# Reshaping an antibody interface with a DUF3567 protein

The target was a DUF3567 domain-containing protein from unclassified Betaproteobacteria.

Target sequence: MNVVFNSPYYQVLEYPEFNAFELVNHTRSTGALIQGEMASVLRANLQNLFAVDPTGEDVDEMIGGYEALMNLPVRYH

Starting antibody Fv: VH: EVKLQESGPSLVKPSQTLSLTCSVTGDSISSNVGSWIRQFPGNRLEYMGFVLPGGLTYYNPSLKSRISITRDTSKNQYYLDLNSVTTEDTAVYYCANNNLIYWGQGTTVTVSS VL: DIELTQSPATLSVTPGNSVSISCRASQSLEFPNYEITFFWYQQKSHESPRLLIKYNTELESGIPSRFSGSGSGTDFTLSINSVETEDLAVYFCQQSYSTIGTFGGGTKLEIK

Folding the sequences together gives this model.
């Protein structure tokens, strides 16, 4: 498990062994597990984004495009 | 309340492209996921795919390159194109929001000569 | 792909009695510290599906409390306590643990 990005708005965790990402919406306390082909697309997009030394706002904007999928309530609260 | 309504032809010939429109009222689609689901004779449901607010799409692998889901935020509409249809594509077609809470009424499409 | 196997395919019940509908997944649907992405839908004749239960156990707003969901891992159950005549419908389970979610084959509830 690798923490790829963390901001006041989103956290991105990578699980390379499972070809998966966990996306966390801090504002709503919700998340999403992104697997398979979508994870491969997300990985490529993150690689391209980080290749140009983005601002935290640039990363927040890109992750924000997935916000509609971050609907899993955190169970333990 | 959010309403979704499907529209398009009820009869399509084999090998043609099935094209459907989902009109949404009561909310903007610019921040929502648009989903397409179909129901075959005999009740079986199949999730066809979706489009994210940023325009990224993901499709059911069983539909491969035959499917295209698009949107027009200025018209508040989602679109489904299914190419090279056969009689096995005869179904009721639904659009829905990303949590499948709000479904359209469905539109029956028959693929027949 | 994650297959969902519903049983029984058809269920006949007298009003006032209770029933259970089973849905079995081909793999575990659990992710630590998150709700299970498992849902139950009701579809009455000539209508679109209606969400009953979200995240395995959470009753959707406006759904009667006689409906409940339970289960974990691969085995999930929809329970209807004291069935009413308006409960005549086909019931579907659905998972969205995978990117493209899948549905169970449906269970038709008939009222005697």

All structures and binding outcomes here were computed, and none was checked by experiment. Residues are numbered sequentially along each chain, not by an antibody numbering scheme.

The heavy chain sat on the target's helices, with V33, F50, L52, P53, L56 and Y58 covering a patch formed by target M38, Y66, A68 and L69. The light chain lay across the neighbouring strands, its CDR-L1 meeting target E22, L33 and the stretch from L72 to Y76, and its CDR-L3 reaching target L33, Q35 and M38.

Each mutant was built on and compared with the baseline, the best design up to that point.

## 1. Heavy-chain S31→R and light-chain T99→N

Heavy-chain S31, in CDR-H1, grazed target A68. Light-chain T99, in CDR-L3, hydrogen-bonded to the backbone of target Q35 and rested against M38. The binder bearing both substitutions was predicted to engage the target more tightly than the starting design, and became the baseline.

The new residues kept the same contacts. Light-chain F31 gained target Y15 and light-chain Y97 gained target Q35, while light-chain Y55 lost target P73. Small shifts in fit may have helped, but neither substitution could be credited alone.

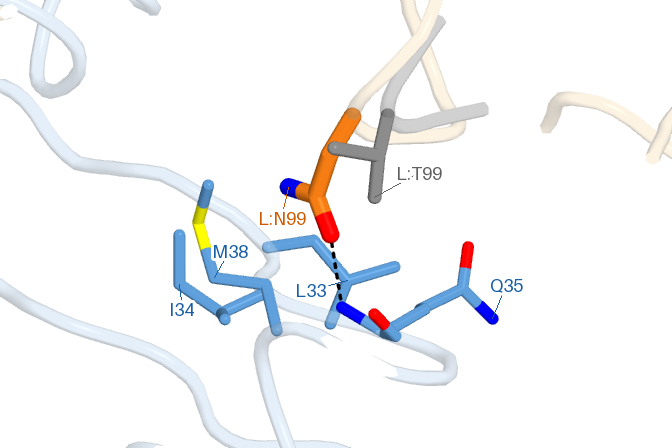
Light-chain T99→N beside target L33, I34, Q35 and M38, with the old side chain gray, the new one orange and target residues blue. Dashes in these pictures mark polar contacts in a single prediction; the text counts only contacts that most of the models share.

## 2. Light-chain E35→K

Light-chain E35, in CDR-L1, formed a salt bridge with target R75. Predicted binding by the E35→K variant trailed far behind that of the baseline, and the substitution was dropped.

No reliable bound arrangement emerged. Lysine probably turned an attraction to the arginine into a repulsion between positive charges.

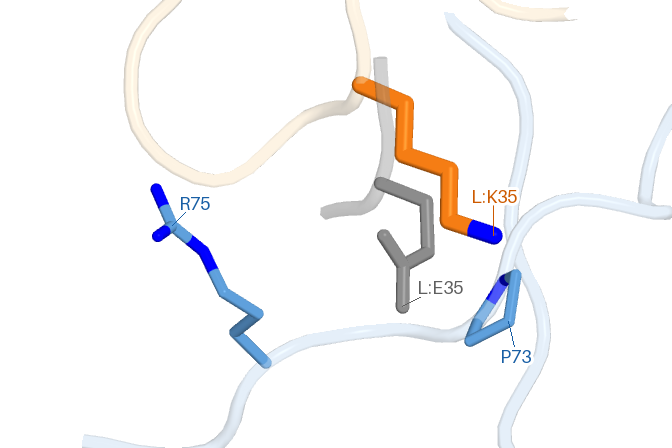
Light-chain E35→K with target P73 and R75.

## 3. Heavy-chain Y58→F and light-chain G101→P

Heavy-chain Y58, in CDR-H2, lay against target M38, while light-chain G101, in CDR-L3, had no lasting target contact. Under these substitutions, predicted affinity moved upward, and both were carried forward.

Heavy-chain F58 touched target V41 as well as M38. Light-chain E35 gained a backbone hydrogen bond with target P73 and light-chain Y55 regained that proline, though light-chain Y97 stopped packing against target Q35. Losing the hydroxyl may have suited the nonpolar patch, or the proline, still out of contact, may have stiffened its loop.

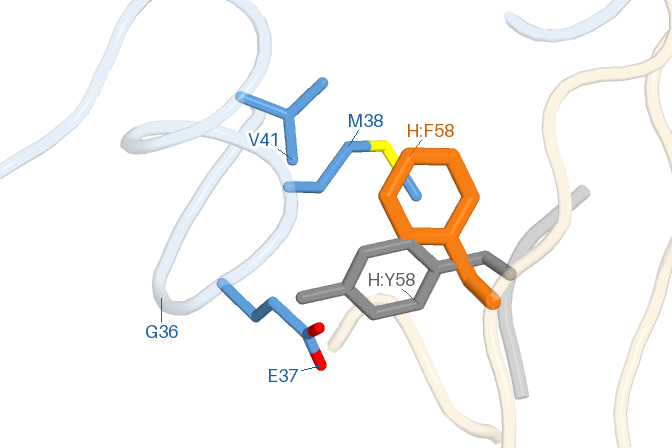
Heavy-chain Y58→F with target G36, E37, M38 and V41.

## 4. Light-chain T37→A

Light-chain T37, in CDR-L1, pressed against target L72. Modelled binding after T37→A was far better than that of the baseline, and this mutant took its place.

Alanine still touched the leucine, and heavy-chain P53 lost target A68, so added contacts did not explain the gain. A smaller side chain with no hydroxyl to bury probably fitted more comfortably against L72.

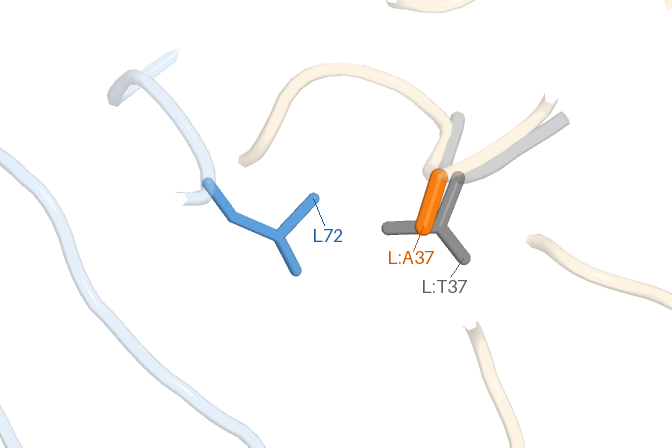
Light-chain T37→A with target L72.

## 5. Heavy-chain F50→K and light-chain N99→S

Heavy-chain F50, in CDR-H2, covered target M38 and L69. Light-chain N99 bonded to the backbone of target Q35 and touched M38. The prediction placed this mutant below the baseline, and it was set aside.

The serine kept the asparagine's contacts and heavy-chain P53 regained target A68, but the lysine only brushed M38 and L69. Trading an aromatic ring for a charge on a hydrophobic patch was the likelier cause, though it was not tested alone.

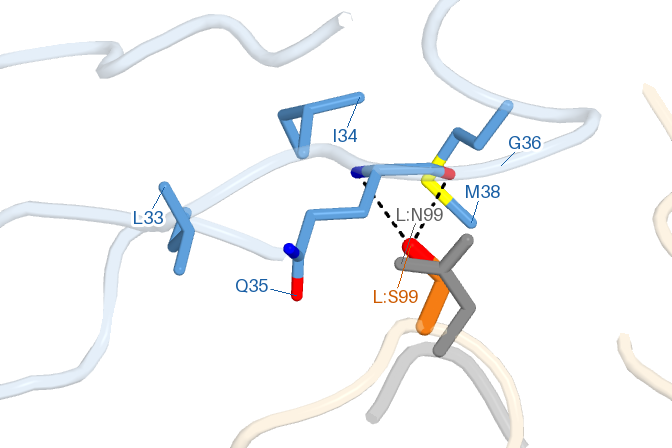
Light-chain N99→S with target L33, I34, Q35, G36 and M38.

## 6. Light-chain S98→R

Light-chain S98, in CDR-L3, made only glancing contact with target Q35. The binder bearing S98→R was predicted to engage the target less tightly than the baseline, which stayed in place.

Arginine settled against target L33 and Q35, but neighbouring light-chain N99 lost its hydrogen bond to Q35 and its contact with M38. The long side chain apparently displaced interactions worth more than those it added.

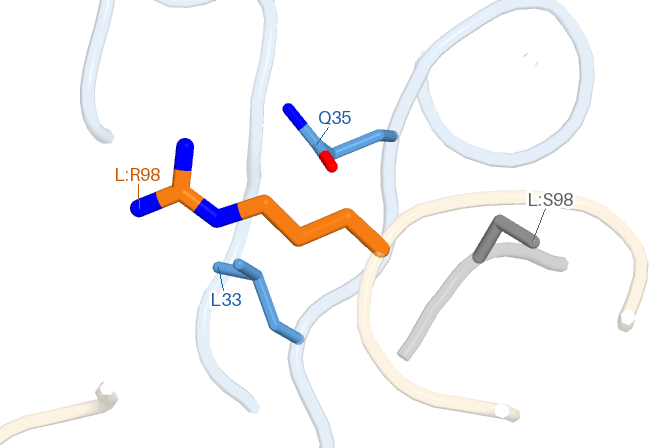
Light-chain S98→R with target L33 and Q35.

## 7. Heavy-chain F58→Y and light-chain Y34→F

Heavy-chain F58 touched target M38 and V41. Light-chain Y34, in CDR-L1, hydrogen-bonded to target E22, packed against E22, G31, L72 and V74, and made a backbone hydrogen bond to R75. Computed binding by this variant trailed that of the baseline, and neither substitution was kept.

Heavy-chain Y58 exchanged target V41 for E37. Light-chain F34 added target V24 and A32 but could not hydrogen-bond to E22, which paired with light-chain N33 instead. Either the added hydroxyl or the removed one could have been responsible.

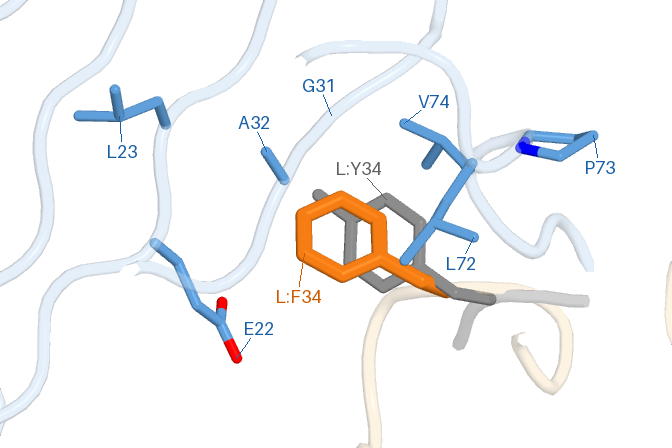
Light-chain Y34→F with target E22, L23, G31, A32, L72, P73 and V74.

## 8. Light-chain N33→Y

Light-chain N33, in CDR-L1, met target R75 through a hydrogen bond between their backbones. Under N33→Y, predicted affinity hardly moved, and the baseline stood.

Tyrosine kept the bond and added nothing. Because the contact ran through the backbone, the side chain probably mattered little.

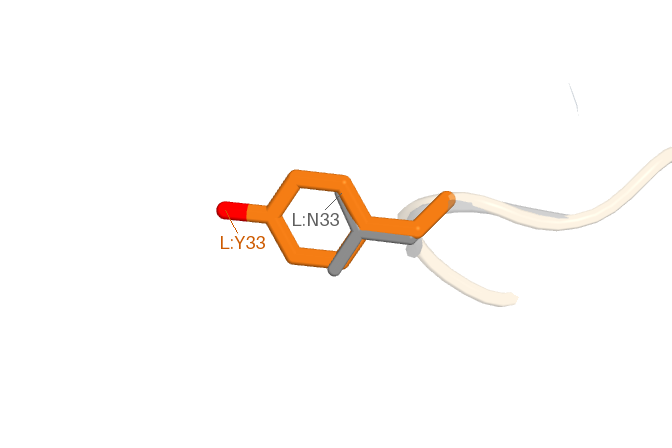
Light-chain N33→Y, with no target residue close enough to be drawn.

## 9. Heavy-chain N32→L and light-chain N33→W

Heavy-chain N32, in CDR-H1, skimmed target A68, and light-chain N33 held its backbone bond to target R75. Expected binding after these substitutions was on par with that of the baseline, and they were not retained.

The leucine found no stable contact, although heavy-chain P53 regained target A68. Even tryptophan preserved the backbone bond, suggesting that this side chain pointed away from the target.

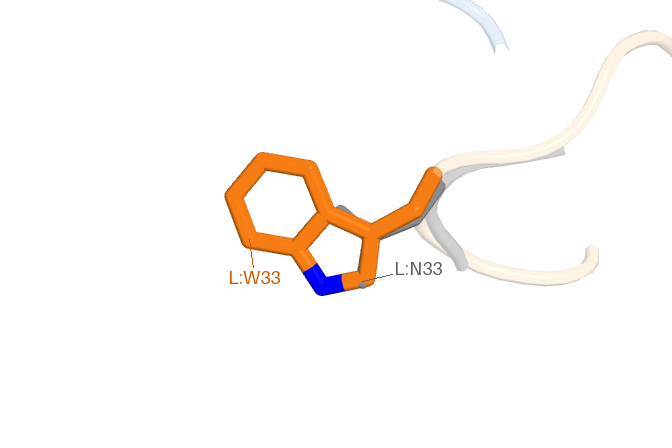
Light-chain N33→W, with no target residue near enough to appear.

## 10. Heavy-chain N98→Y and light-chain I36→E

Heavy-chain N98, in CDR-H3, had no consistent target contact, and light-chain I36, in CDR-L1, lightly brushed target L72 and R75. The prediction placed this mutant level with the baseline, which was kept.

The tyrosine reached target L69, but heavy-chain F50 lost that residue and heavy-chain L56 lost target Y66. The glutamate remained as marginal as the isoleucine. Packing seemed to have been redistributed without being improved.

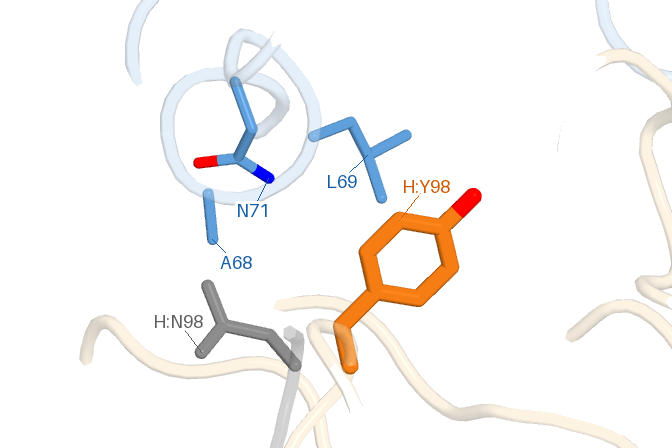
Heavy-chain N98→Y with target A68, L69 and N71.

## 11. Light-chain N33→Y and Y34→E

Light-chain N33 bonded to the backbone of target R75, while light-chain Y34 lay among target E22, G31, L72 and V74. The binder bearing both substitutions was predicted to engage the target far less tightly than the baseline, and was discarded.

The complex could not be modelled with confidence. Since N33→Y alone had been neutral, Y34→E was the likely cause: it removed the ring and put a negative charge near target E22.

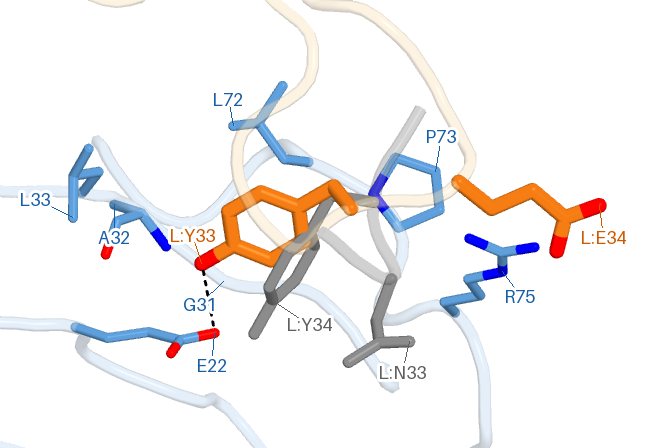
Light-chain Y34→E and N33→Y with target E22, G31, A32, L33, L72, P73 and R75.

## 12. Light-chain A37→Y

Light-chain A37 sat against target L72. Predicted binding by the A37→Y variant fell far short of that of the baseline, so alanine stayed.

Tyrosine still touched the leucine, while heavy-chain L56 lost target V41 and heavy-chain P53 regained target A68. With alanine favored over both threonine and tyrosine, the site appeared cramped, and the ring may have nudged the whole Fv.

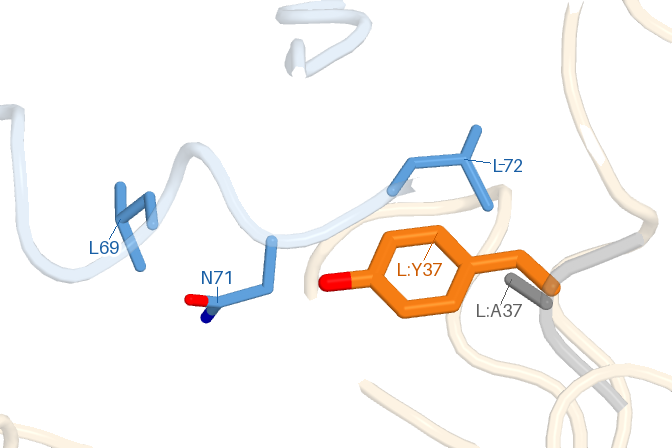
Light-chain A37→Y with target L69, N71 and L72.

## 13. Light-chain F31→W and N33→Q

Light-chain F31, in CDR-L1, rested on target E22, L33 and L72, and light-chain N33 bonded to the backbone of target R75. Under these substitutions, modelled affinity stayed about the same, and the baseline was unchanged.

Tryptophan kept the old contacts and added target A32, glutamine kept the backbone bond, and heavy-chain L56 lost target V41. There seemed to be room for a larger ring, but no reward for it.

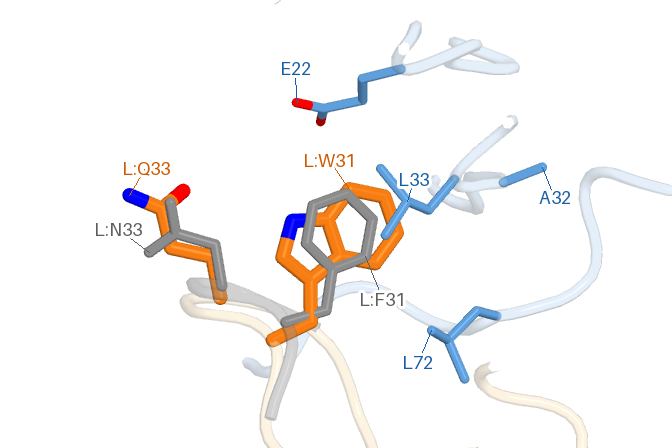
Light-chain F31→W and N33→Q with target E22, A32, L33 and L72.

## 14. Heavy-chain F58→I and light-chain E30→L

Heavy-chain F58 spanned target M38 and V41, and light-chain E30, in CDR-L1, formed a salt bridge with target R75. Computed binding after these substitutions was worse than that of the baseline, and both were rejected.

Isoleucine reached only M38 and leucine made no lasting contact. Light-chain E35 also lost its salt bridge to R75, though light-chain F31 gained target A32. Reduced packing and lost charge pairing could each have contributed.

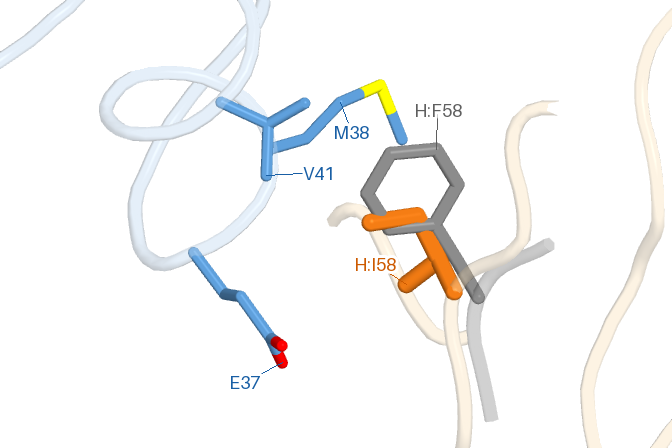
Heavy-chain F58→I with target E37, M38 and V41.

## 15. Light-chain Y34→H

Light-chain Y34 hydrogen-bonded to target E22 and R75, with its ring against G31, L72 and V74. The prediction placed Y34→H far below the baseline, and tyrosine was retained.

No dependable binding pose was found. Histidine, smaller and more polar, probably could neither fill the site nor reach E22 as tyrosine had.

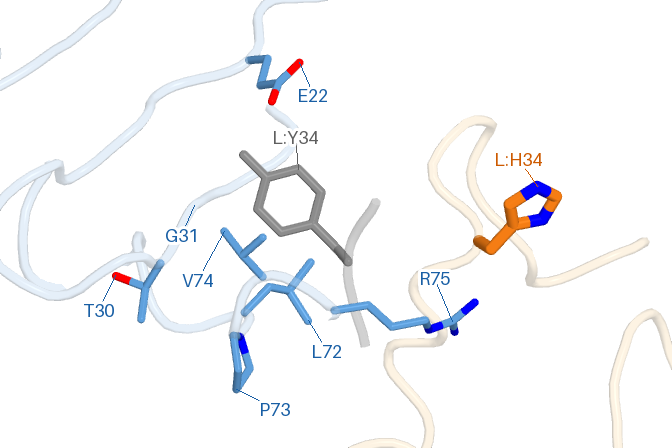
Light-chain Y34→H laid onto the earlier design's pose, with target E22, T30, G31, L72, P73, V74 and R75.

## 16. Light-chain I36→D

Light-chain I36 lay just within reach of target L72 and R75. The binder bearing I36→D was predicted to engage the target about as tightly as the baseline, and was not adopted.

Aspartate formed a salt bridge with R75, and light-chain F31 gained target A32. The arginine was already paired with light-chain E30 and E35, so another acid may have had little to add.

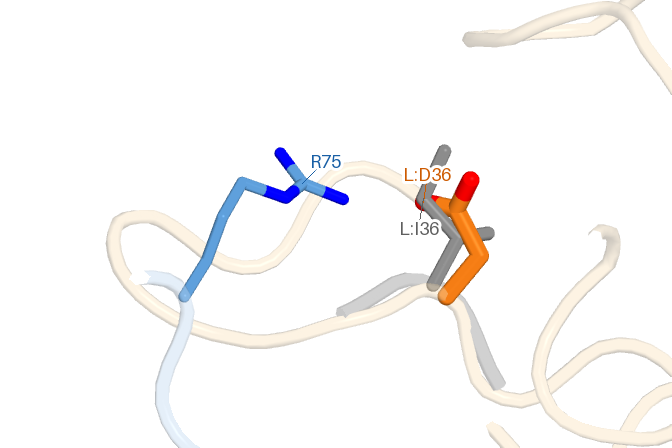
Light-chain I36→D with target R75.

## 17. Heavy-chain L52→I

Heavy-chain L52, in CDR-H2, nestled against target Y66 and L69. Predicted binding by the L52→I variant resembled that of the baseline, and leucine remained.

Isoleucine kept the same partners, although heavy-chain L56 lost target Y66. The patch seemed to accept either shape of aliphatic side chain.

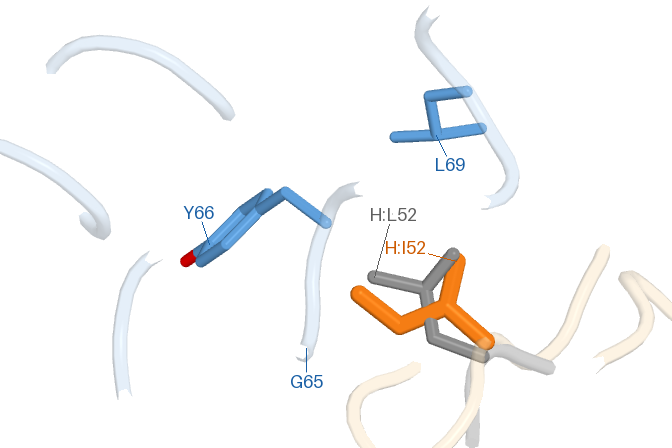
Heavy-chain L52→I with target G65, Y66 and L69.

## The final design

The best design was mutant 4, carrying heavy-chain S31→R and Y58→F and light-chain T37→A, T99→N and G101→P. It had a confidently modelled interface and was predicted to bind far better than the starting design.

Final sequence: VH: EVKLQESGPSLVKPSQTLSLTCSVTGDSISRNVGSWIRQFPGNRLEYMGFVLPGGLTFYNPSLKSRISITRDTSKNQYYLDLNSVTTEDTAVYYCANNNLIYWGQGTTVTVSS VL: DIELTQSPATLSVTPGNSVSISCRASQSLEFPNYEIAFFWYQQKSHESPRLLIKYNTELESGIPSRFSGSGSGTDFTLSINSVETEDLAVYFCQQSYSNIPTFGGGTKLEIK

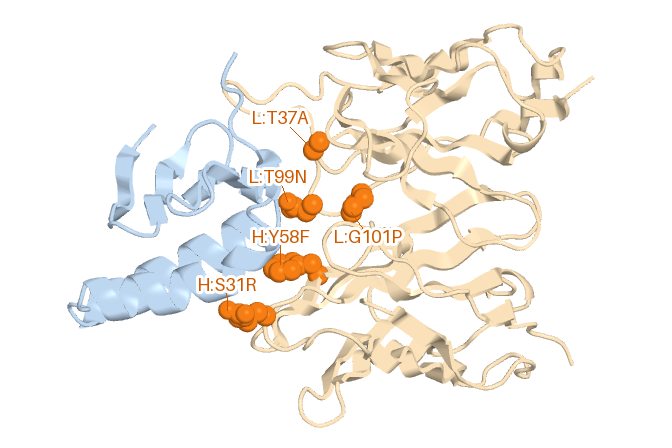
The whole final complex, with the target pale blue, the binder pale orange and the side chains that differ from the start as orange spheres.

## What this target wants from a binder

The predictions favored a light-chain CDR-L1 closely matched to the target's strands and adjoining loop: tyrosine at 34 to bond with target E22 and pack against L72 and V74, glutamate at 35 (and probably 30) for target R75, and a small alanine at 37 against target L72. Light-chain 31 accepted either phenylalanine or tryptophan, while the side chains at 33 and 36 mattered little.

Over target M38, V41, Y66 and L69, the favored designs had nonpolar heavy-chain residues, with phenylalanine at 50 and 58 and leucine or isoleucine at 52, although the evidence for 50 and 58 came from paired substitutions. They also kept light-chain 99 hydrogen-bonded to the backbone of target Q35.

The predictions argued against a positive charge at light-chain 35, a smaller polar or acidic residue at light-chain 34, bulk at light-chain 37 or 98, and probably a charge at heavy-chain 50. Extra contacts counted for little when they duplicated or displaced existing ones.